# Editing a minibinder against a YozE family protein

The target is a YozE family protein from Bacillota, possibly a single domain of it. Its site is a largely helical surface with adjoining loops, mixing nonpolar, polar and charged side chains. Nothing here has been measured: all structures and effects on binding are model predictions.

Target sequence: MSNINFKTWLIEASKDNDKFIKLLKLMETDSNFPEDDGKDSILIYLRVKNAGPEIMAAFEEAWEEYTKSK

Starting binder, 92 residues: NVLAGLSPKELEAAQARILRIALRLLPFIKRLAKKIIGSNSALRKKFSEEKIMEMIVDTVRDAIDLMENGLSDEKILKKISKKRFKERVKNN

In silico complex, binder last:
């Protein structure tokens, strides 16, 4: 099984539920989303986009699930 | 601040610039945080991720302020790097 980055993982994880939909919508069409797979890089991105507490909480949950699946 | 009143296209460009500046500083921020935590073992476990995030937040705020003053990216990087390094020395 190949290593997948967080963005690709999130797209797949969101097919059957909508708990991450606002996070996915924020990053899905943004060519500026960080390509490295670092938590800190993604947190910088979210901070720059002025993400609200709902999106920040969704990210923390999604990241935890992502790291467990690797 | 410089972000207020920008069109959607201008805001996207400003955010991309801020992001590039912050990402360029991230390795330096991580090294400083590691030195602070490594030289003060009481902070090591509890604060490593929190310290990095605190410095990231301050860096984004500083970058916005310096962009508003019309500074080039290289001057912004230099000023923030000096500020973070001085804060590390002061806290030790």
């Amino acid at each position: 099984m190949s290593n997948i980055n967080f963005k690709t993982w999130l797209i797949e994880a969101s097919k059957d539920n909508d708990k991450f939909i606002k996070l996915l919508k924020l990053m899905e069409t943004d060519s500026n989303f960080p390509e490295d797979d670092g938590k800190d890089s993604i947190l910088i991105y979210l901070r720059v986009k002025n993400a609200g507490p709902e999106i920040m909480a969704a990210f923390e949950e999604a990241w935890e699930e992502y790291t467990k699946s690797k | 601040n410089v972000l207020a009143g920008l069109s959607p296209k201008e805001l996207e460009a400003a955010q991309a610039r801020i992001l590039r500046i912050a990402l360029r500083l991230l390795p330096f921020i991580k090294r400083l945080a590691k030195k602070i935590i490594g030289s003060n073992s009481a902070l090591r476990k509890k604060f490593s991720e929190e310290k990095i995030m605190e410095m990231i937040v301050d860096t984004v705020r500083d970058a916005i302020d310096l962009m508003e003053n019309g500074l080039s990216d290289e001057k912004i990087l230099k000023k923030i790097s000096k500020k973070r390094f001085k804060e590390r020395v002061k806290n030790n």

The binder faces the site with helices 1 and 3. In each round, a script applies several edits to the running best, and the variant is compared with it. Edits always name binder residues.

## The binder surface facing target I44 and V48

Round 1 makes L26→W + K30→Y + I56→E. Binder L26 rests on target D40 and I44, K30 forms a salt bridge with target D40, and I56 touches target I44. The variant underperforms in silico and cannot be placed reliably on the target. Losing the charge pair and putting a carboxylate beside nonpolar I44 are both plausible costs.

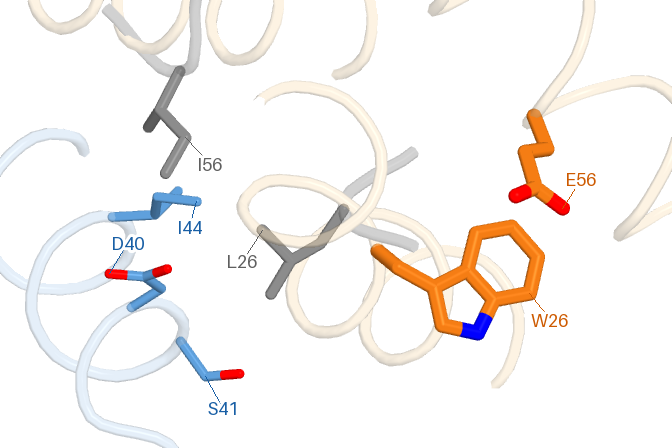
L26→W and I56→E near target D40, S41 and I44, with old side chains in gray, new ones in orange and target residues in blue. In every panel, a dashed line is a polar contact in that particular model; only those that persist from model to model count as bonds in the text.

In round 2, the edits are Q15→D + L19→V. Binder Q15 lies against target V48 and K49, hydrogen-bonding to K49 and the V48 backbone, while L19 contacts target N32, I44 and Y45. Predicted binding is weaker, with no dependable pose. Both replacements are shorter and may fail to reach these partners.

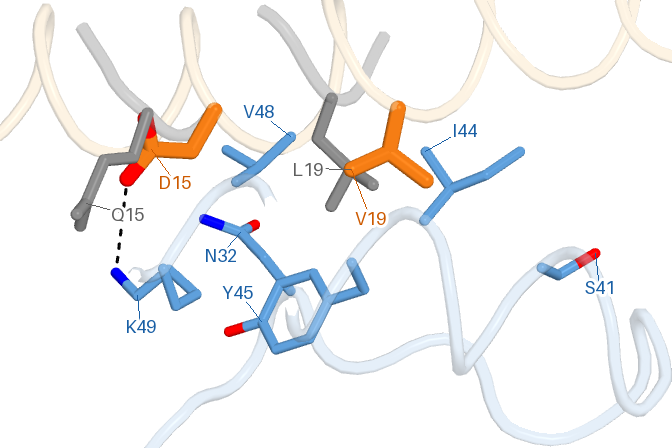
L19→V and Q15→D near target N32, I44, Y45, V48 and K49.

Round 3 tries L26→D + R61→Y, replacing the leucine over target D40 and I44 and an arginine close to the like charge of target R47. The modelled interface deteriorates, and the pose is uncertain. Any relief of repulsion at R47 may be outweighed by setting an aspartate against target D40.

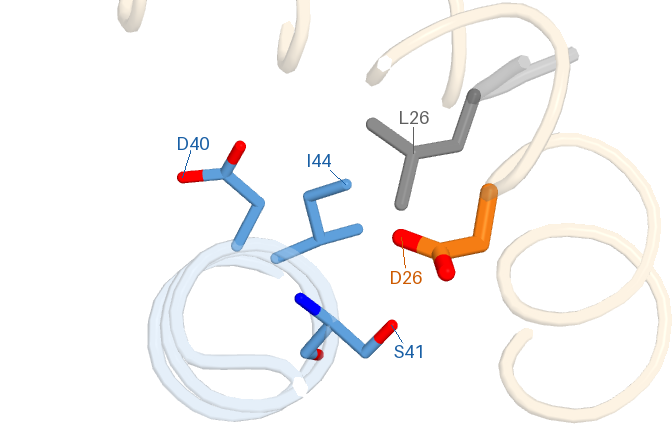
L26→D beside target D40, S41 and I44.

Round 4 introduces M53→W + V60→W in helix 3, where the methionine touches target L43 and the valine target R47. This variant is predicted to bind more weakly. No convincing arrangement emerges, perhaps because the rigid indole rings crowd the space between the helices.

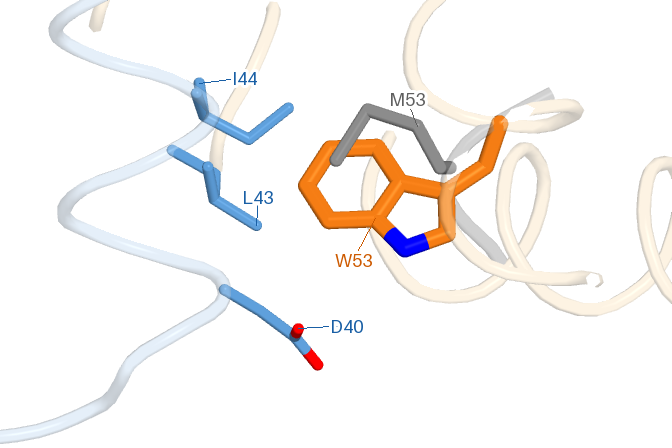
M53→W beside target D40, L43 and I44.

Round 5 combines Q15→A + A16→M + I18→L. Binder Q15 hydrogen-bonds to target V48 and K49, A16 grazes target N32, and I18 leans on target V48. The combination underperforms in silico, leaving the binder's position unresolved. Alanine cannot make glutamine's side-chain hydrogen bonds, although the other edits could also contribute.

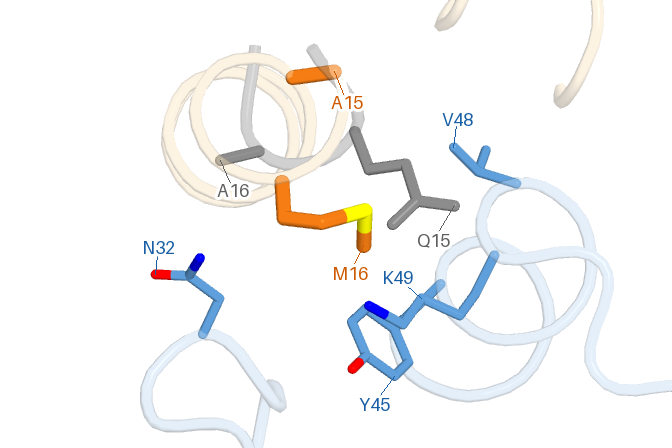
Q15→A and A16→M near target N32, Y45, V48 and K49.

Round 6 applies L19→K + K30→E to the leucine against target N32, I44 and Y45 and the lysine paired with target D40. These edits are predicted to diminish binding, and they yield no trustworthy pose. A charge at position 19 probably suits its largely nonpolar surroundings poorly, and glutamate would repel target D40.

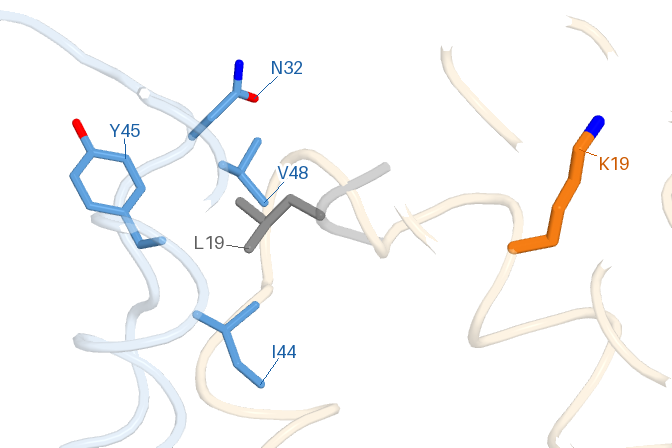
L19→K near target N32, I44, Y45 and V48, with the variant overlaid on the earlier pose.

Round 7 pairs Q15→R + L19→Y, changing the glutamine bonded to target V48 and K49 and the leucine beside target N32, I44 and Y45. The modelled interface deteriorates, with no well-defined placement. Arginine would bring positive charge toward target K49, and tyrosine may be too bulky for the leucine's space.

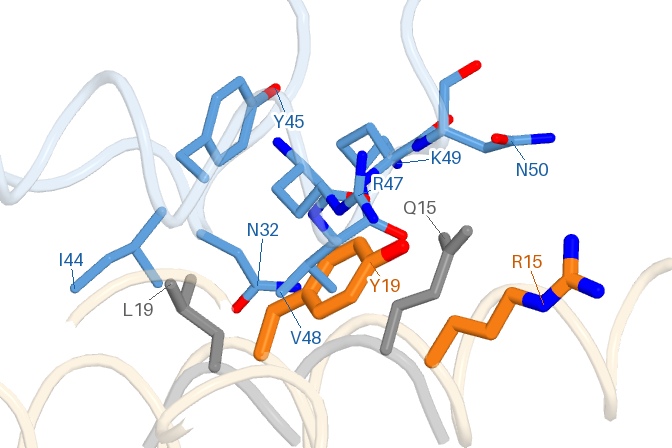
L19→Y and Q15→R near target N32, Y45, V48 and K49, with the variant overlaid on the earlier pose.

Round 8 makes Q15→I + L19→R + L23→V. Besides Q15 at target V48 and K49 and L19 at target N32, I44 and Y45, this alters L23, which covers target S41 and I44. Weaker binding is predicted, and the docking is unreliable. The variant may suffer from losing hydrogen bonds, burying a charge and shortening a packing side chain together.

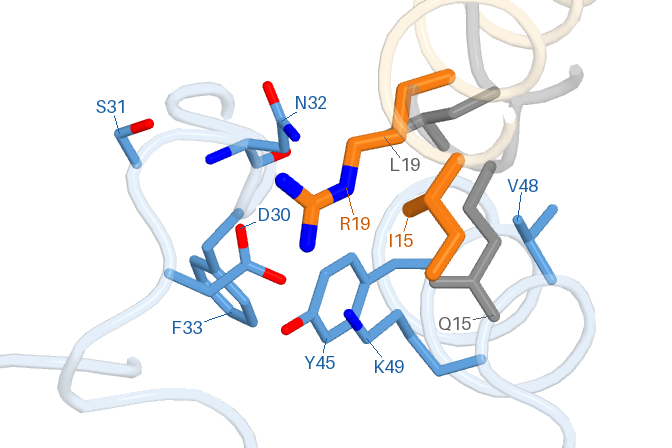
L19→R and Q15→I near target N32, Y45, V48 and K49, with the variant overlaid on the earlier pose.

In round 9, A22→M + L23→I + L26→H changes residues that all touch target I44, with L23 also reaching target S41 and L26 target D40. The variant underperforms in silico and finds no secure pose. This patch may tolerate little change in shape or polarity. The starting design remains the running best.

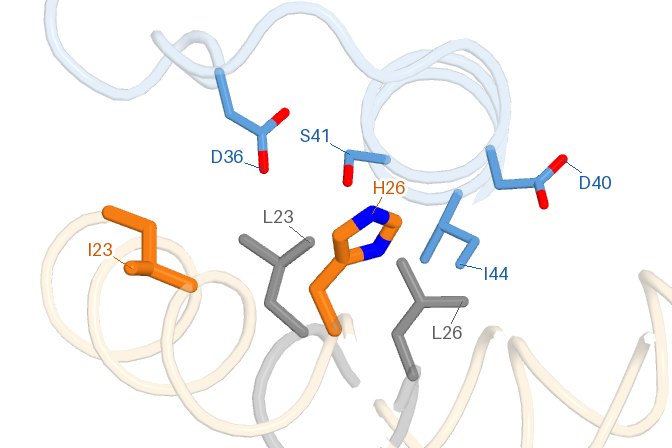
L26→H and L23→I near target D36, D40, S41 and I44.

## Contacts around target D40 and R47

Round 10 tests I52→T + M53→R + R61→M. Binder I52 only brushes target D40, M53 sits on target L43, and R61 lies near the like-charged target R47. The variant is predicted to bind much more tightly and becomes the running best, carrying all three edits forward.

The pose shifts. Binder R53 now lies against target D40, M61 contacts target L43 and R47, and T52 makes no persistent contact. Binder V57 gains target D40 and V60 gains target I44, while I56 leaves I44 and Q15 loses its hydrogen bond to target K49. Methionine plausibly helps by removing repulsion and packing along the aliphatic part of R47, but no variant isolates its contribution.

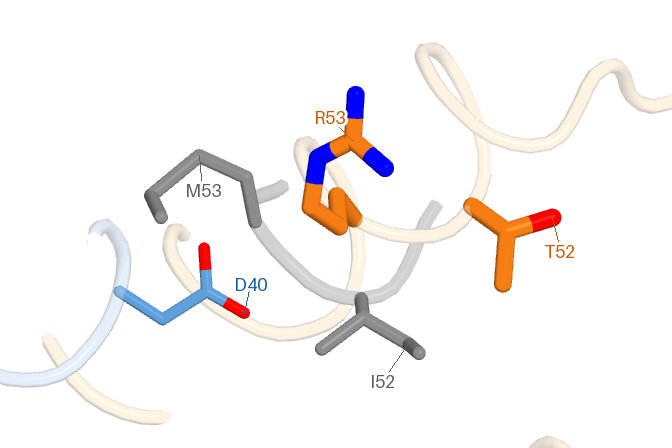
M53→R and I52→T near target D40, with the old binder overlaid on the new pose.

Round 11 makes R53→K + E68→A + R84→K. Binder R53 rests on target D40, E68 forms a salt bridge with target R47, and R84 in helix 4 has no stable target contact. The modelled interface deteriorates. K53 instead touches target L43 and pairs with target E60, while A68 and K84 make no lasting contact and binder K30 stops packing against target D40. The new charge pair apparently does not repay the losses at D40 and R47.

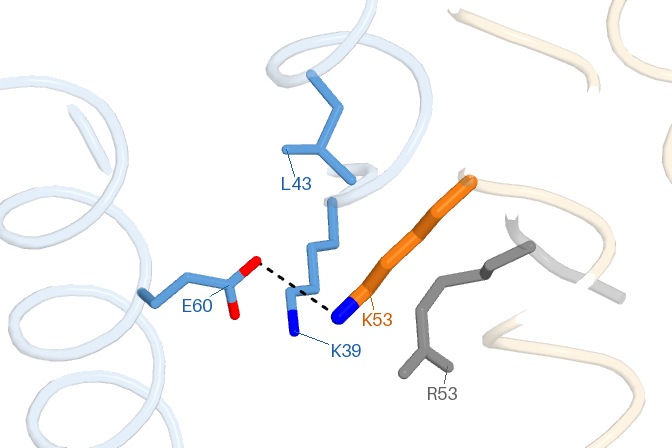
R53→K near target K39, L43 and E60, with the old binder overlaid on the new pose.

Round 12 combines K30→R + N40→D. Binder K30 packs against and pairs with target D40, whereas the binder's own N40 lies in a loop without steady target contact. The variant outperforms the running best in silico and replaces it, so both edits are kept. R30 forms salt bridges with target D36 and D40; the new binder aspartate still makes no regular contact. Arginine's broad guanidinium group, able to span neighbouring carboxylates, is the likelier explanation, though the edits are not tested separately.

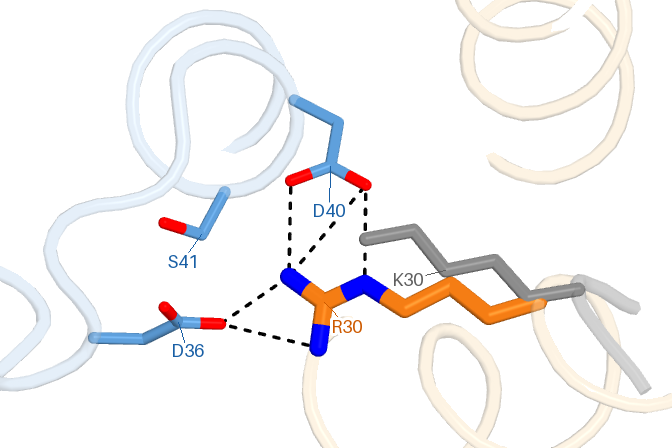
K30→R near target D36, D40 and S41.

## The site from target N32 to V48

Round 13 introduces Q15→W + L26→Y + V60→F. In the running best, Q15 touches target V48 and hydrogen-bonds to its backbone, L26 covers target D40, S41 and I44, and V60 meets target I44. Predicted binding is far weaker, and no credible pose results. The added aromatic bulk may keep the helices from seating closely.

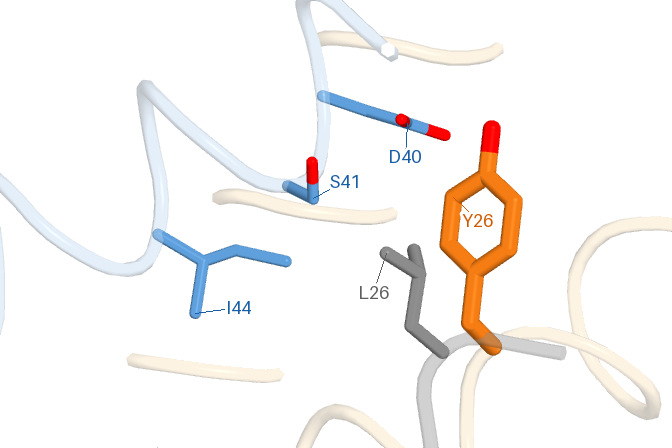
L26→Y near target D40, S41 and I44, with the variant overlaid on the earlier pose.

Round 14 tries Q15→W + L19→H, replacing the glutamine bonded to target V48 and the leucine now against target N32, Y45 and V48. The modelled interface deteriorates sharply. W15 still touches V48 but lacks the hydrogen bond, and H19 retains only Y45. In helix 3, binder I64 loses target R47 and V48, D65 loses its salt bridge to R47, and E50 approaches the like-charged target E60, although V57 gains target I44 and R47. The changes in helix 1 seem to disturb how both helices sit.

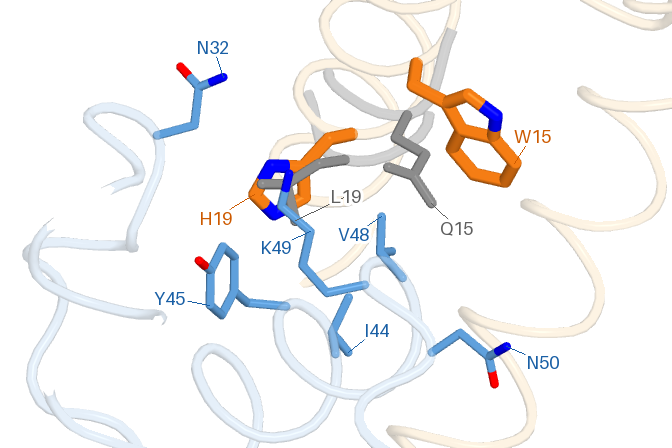
L19→H and Q15→W near target N32, Y45, V48 and K49.

Round 15 applies M61→N + I64→D + E68→Y around target R47, which M61 packs against and E68 pairs with; I64 touches both R47 and target V48. The variant underperforms by a wide margin in silico. N61 hydrogen-bonds to R47, but D64 and Y68 have no sustained contact. Helix 1 gains contacts with target I44 and K49, yet binder L26 loses target S41, R30 loses target D36 and R53 loses target K39. Polar partners for R47 appear to be poor substitutes for nonpolar packing along its side chain.

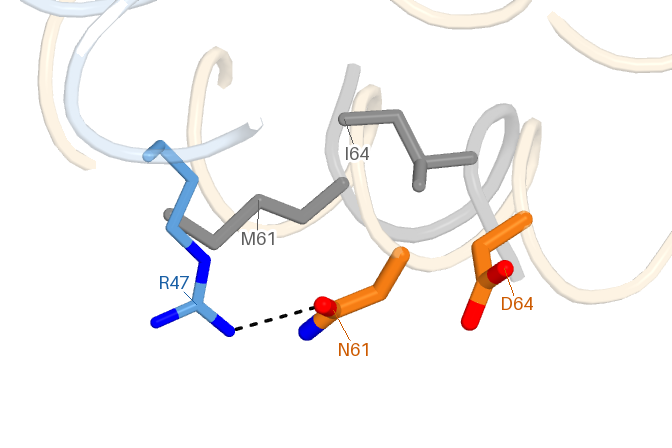
I64→D and M61→N near target R47, with the old binder overlaid on the new pose.

Round 16 makes R30→K + R53→S + M61→F. Binder R30 bridges target D36 and D40, R53 lies against target D40 and the like-charged K39, and M61 rests on target R47. The edits are predicted to diminish binding greatly. K30 scarcely reaches D40, S53 hydrogen-bonds to it, and F61 spreads across target I44, R47 and V48. Binder L23 and V57 gain target I44, but I18 loses V48, I64 loses R47 and V48, and E50 nears target E60. The ring may displace its neighbours while the salt bridges are lost.

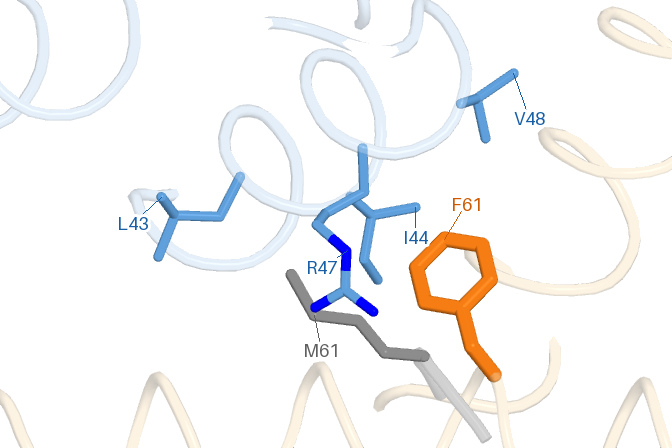
M61→F near target L43, I44, R47 and V48.

In round 17, V60→G + I64→E replaces the valine on target I44 and the isoleucine on target R47 and V48. Much weaker binding is predicted, with the pose left in doubt. Glycine removes packing and may destabilize the helix, while glutamate puts charge beside nonpolar V48.

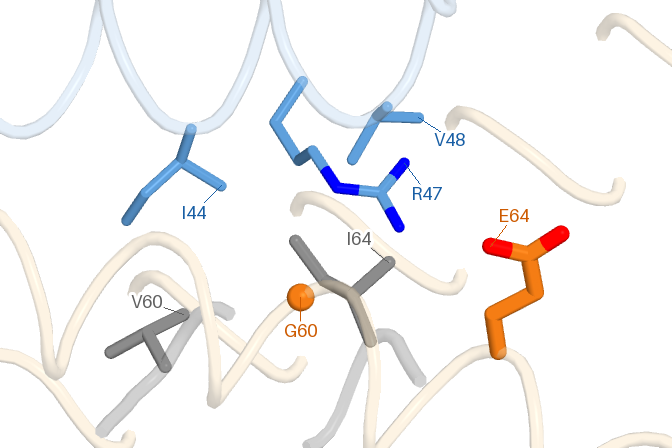
I64→E and V60→G near target I44, R47 and V48.

Round 18 tests A16→I + I18→F + E68→N. Binder A16 skims target N32, I18 contacts target V48, and E68 pairs with target R47. The variant underperforms in silico. I16 packs against N32, but neither F18 nor N68 holds a target contact. Binder Q15 stops packing on V48, and I64 loses R47 and V48. New contacts from binder L23 to target P34, V57 to target I44 and D58 to target R47 apparently cannot make up for uncovering V48.

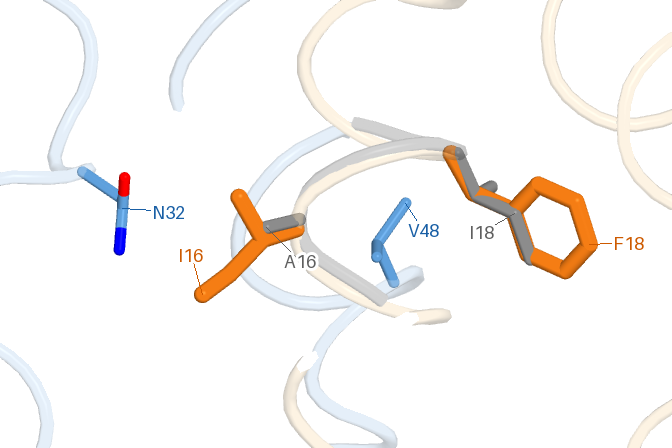
A16→I and I18→F near target N32 and V48.

Round 19 pairs A16→T + R30→D, changing the alanine at the edge of target N32 and the arginine bridging target D36 and D40. The modelled interface deteriorates severely, and the binder has no reliable placement. Repulsion between the new aspartate and the target's acidic pair is the likely cause, though the threonine's effect is not separated.

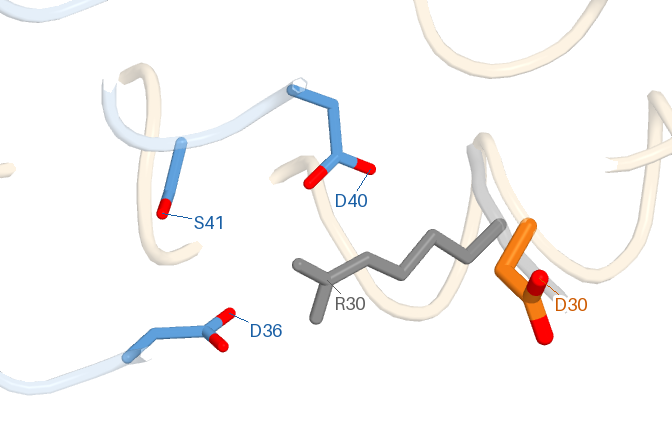
R30→D near target D36, D40 and S41, with the variant overlaid on the earlier pose.

## The resulting interface

The overall best is the round 12 design, which carries K30→R + N40→D + I52→T + M53→R + R61→M. It is predicted to bind far more tightly than the start, and its interface is modelled with confidence.

Final binder sequence: NVLAGLSPKELEAAQARILRIALRLLPFIRRLAKKIIGSDSALRKKFSEEKTREMIVDTVMDAIDLMENGLSDEKILKKISKKRFKERVKNN

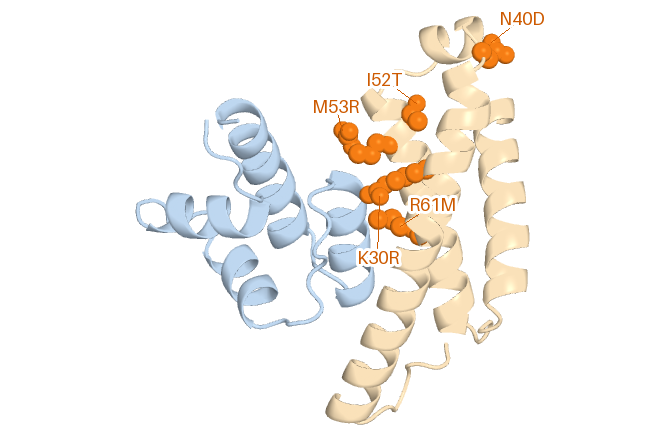
The whole final complex, with the target in pale blue, the binder in pale orange and side chains that differ from the start as orange spheres.

The predictions favor an aliphatic centre with complementary charges at its edges. On binder helix 1, I18, L19, L23 and L26 cover the target surface that includes S41, I44, Y45 and V48, while Q15 hydrogen-bonds to the V48 backbone. On helix 3, V57, V60, M61 and I64 supply nonpolar packing against target L43, I44, R47 and V48. Arginine is favored at binder position 30, facing target D36 and D40, and at position 53, against D40 despite nearby target K39. The acidic binder residues D65 and E68 pair with target R47.

The predictions disfavor acidic residues facing target D36 and D40, and aromatic, charged or shortened replacements in the central packing positions. They also suggest keeping positive charge away from target R47 and preserving the cover over target V48. Because every round changes several residues, these preferences are inferences from combinations of edits.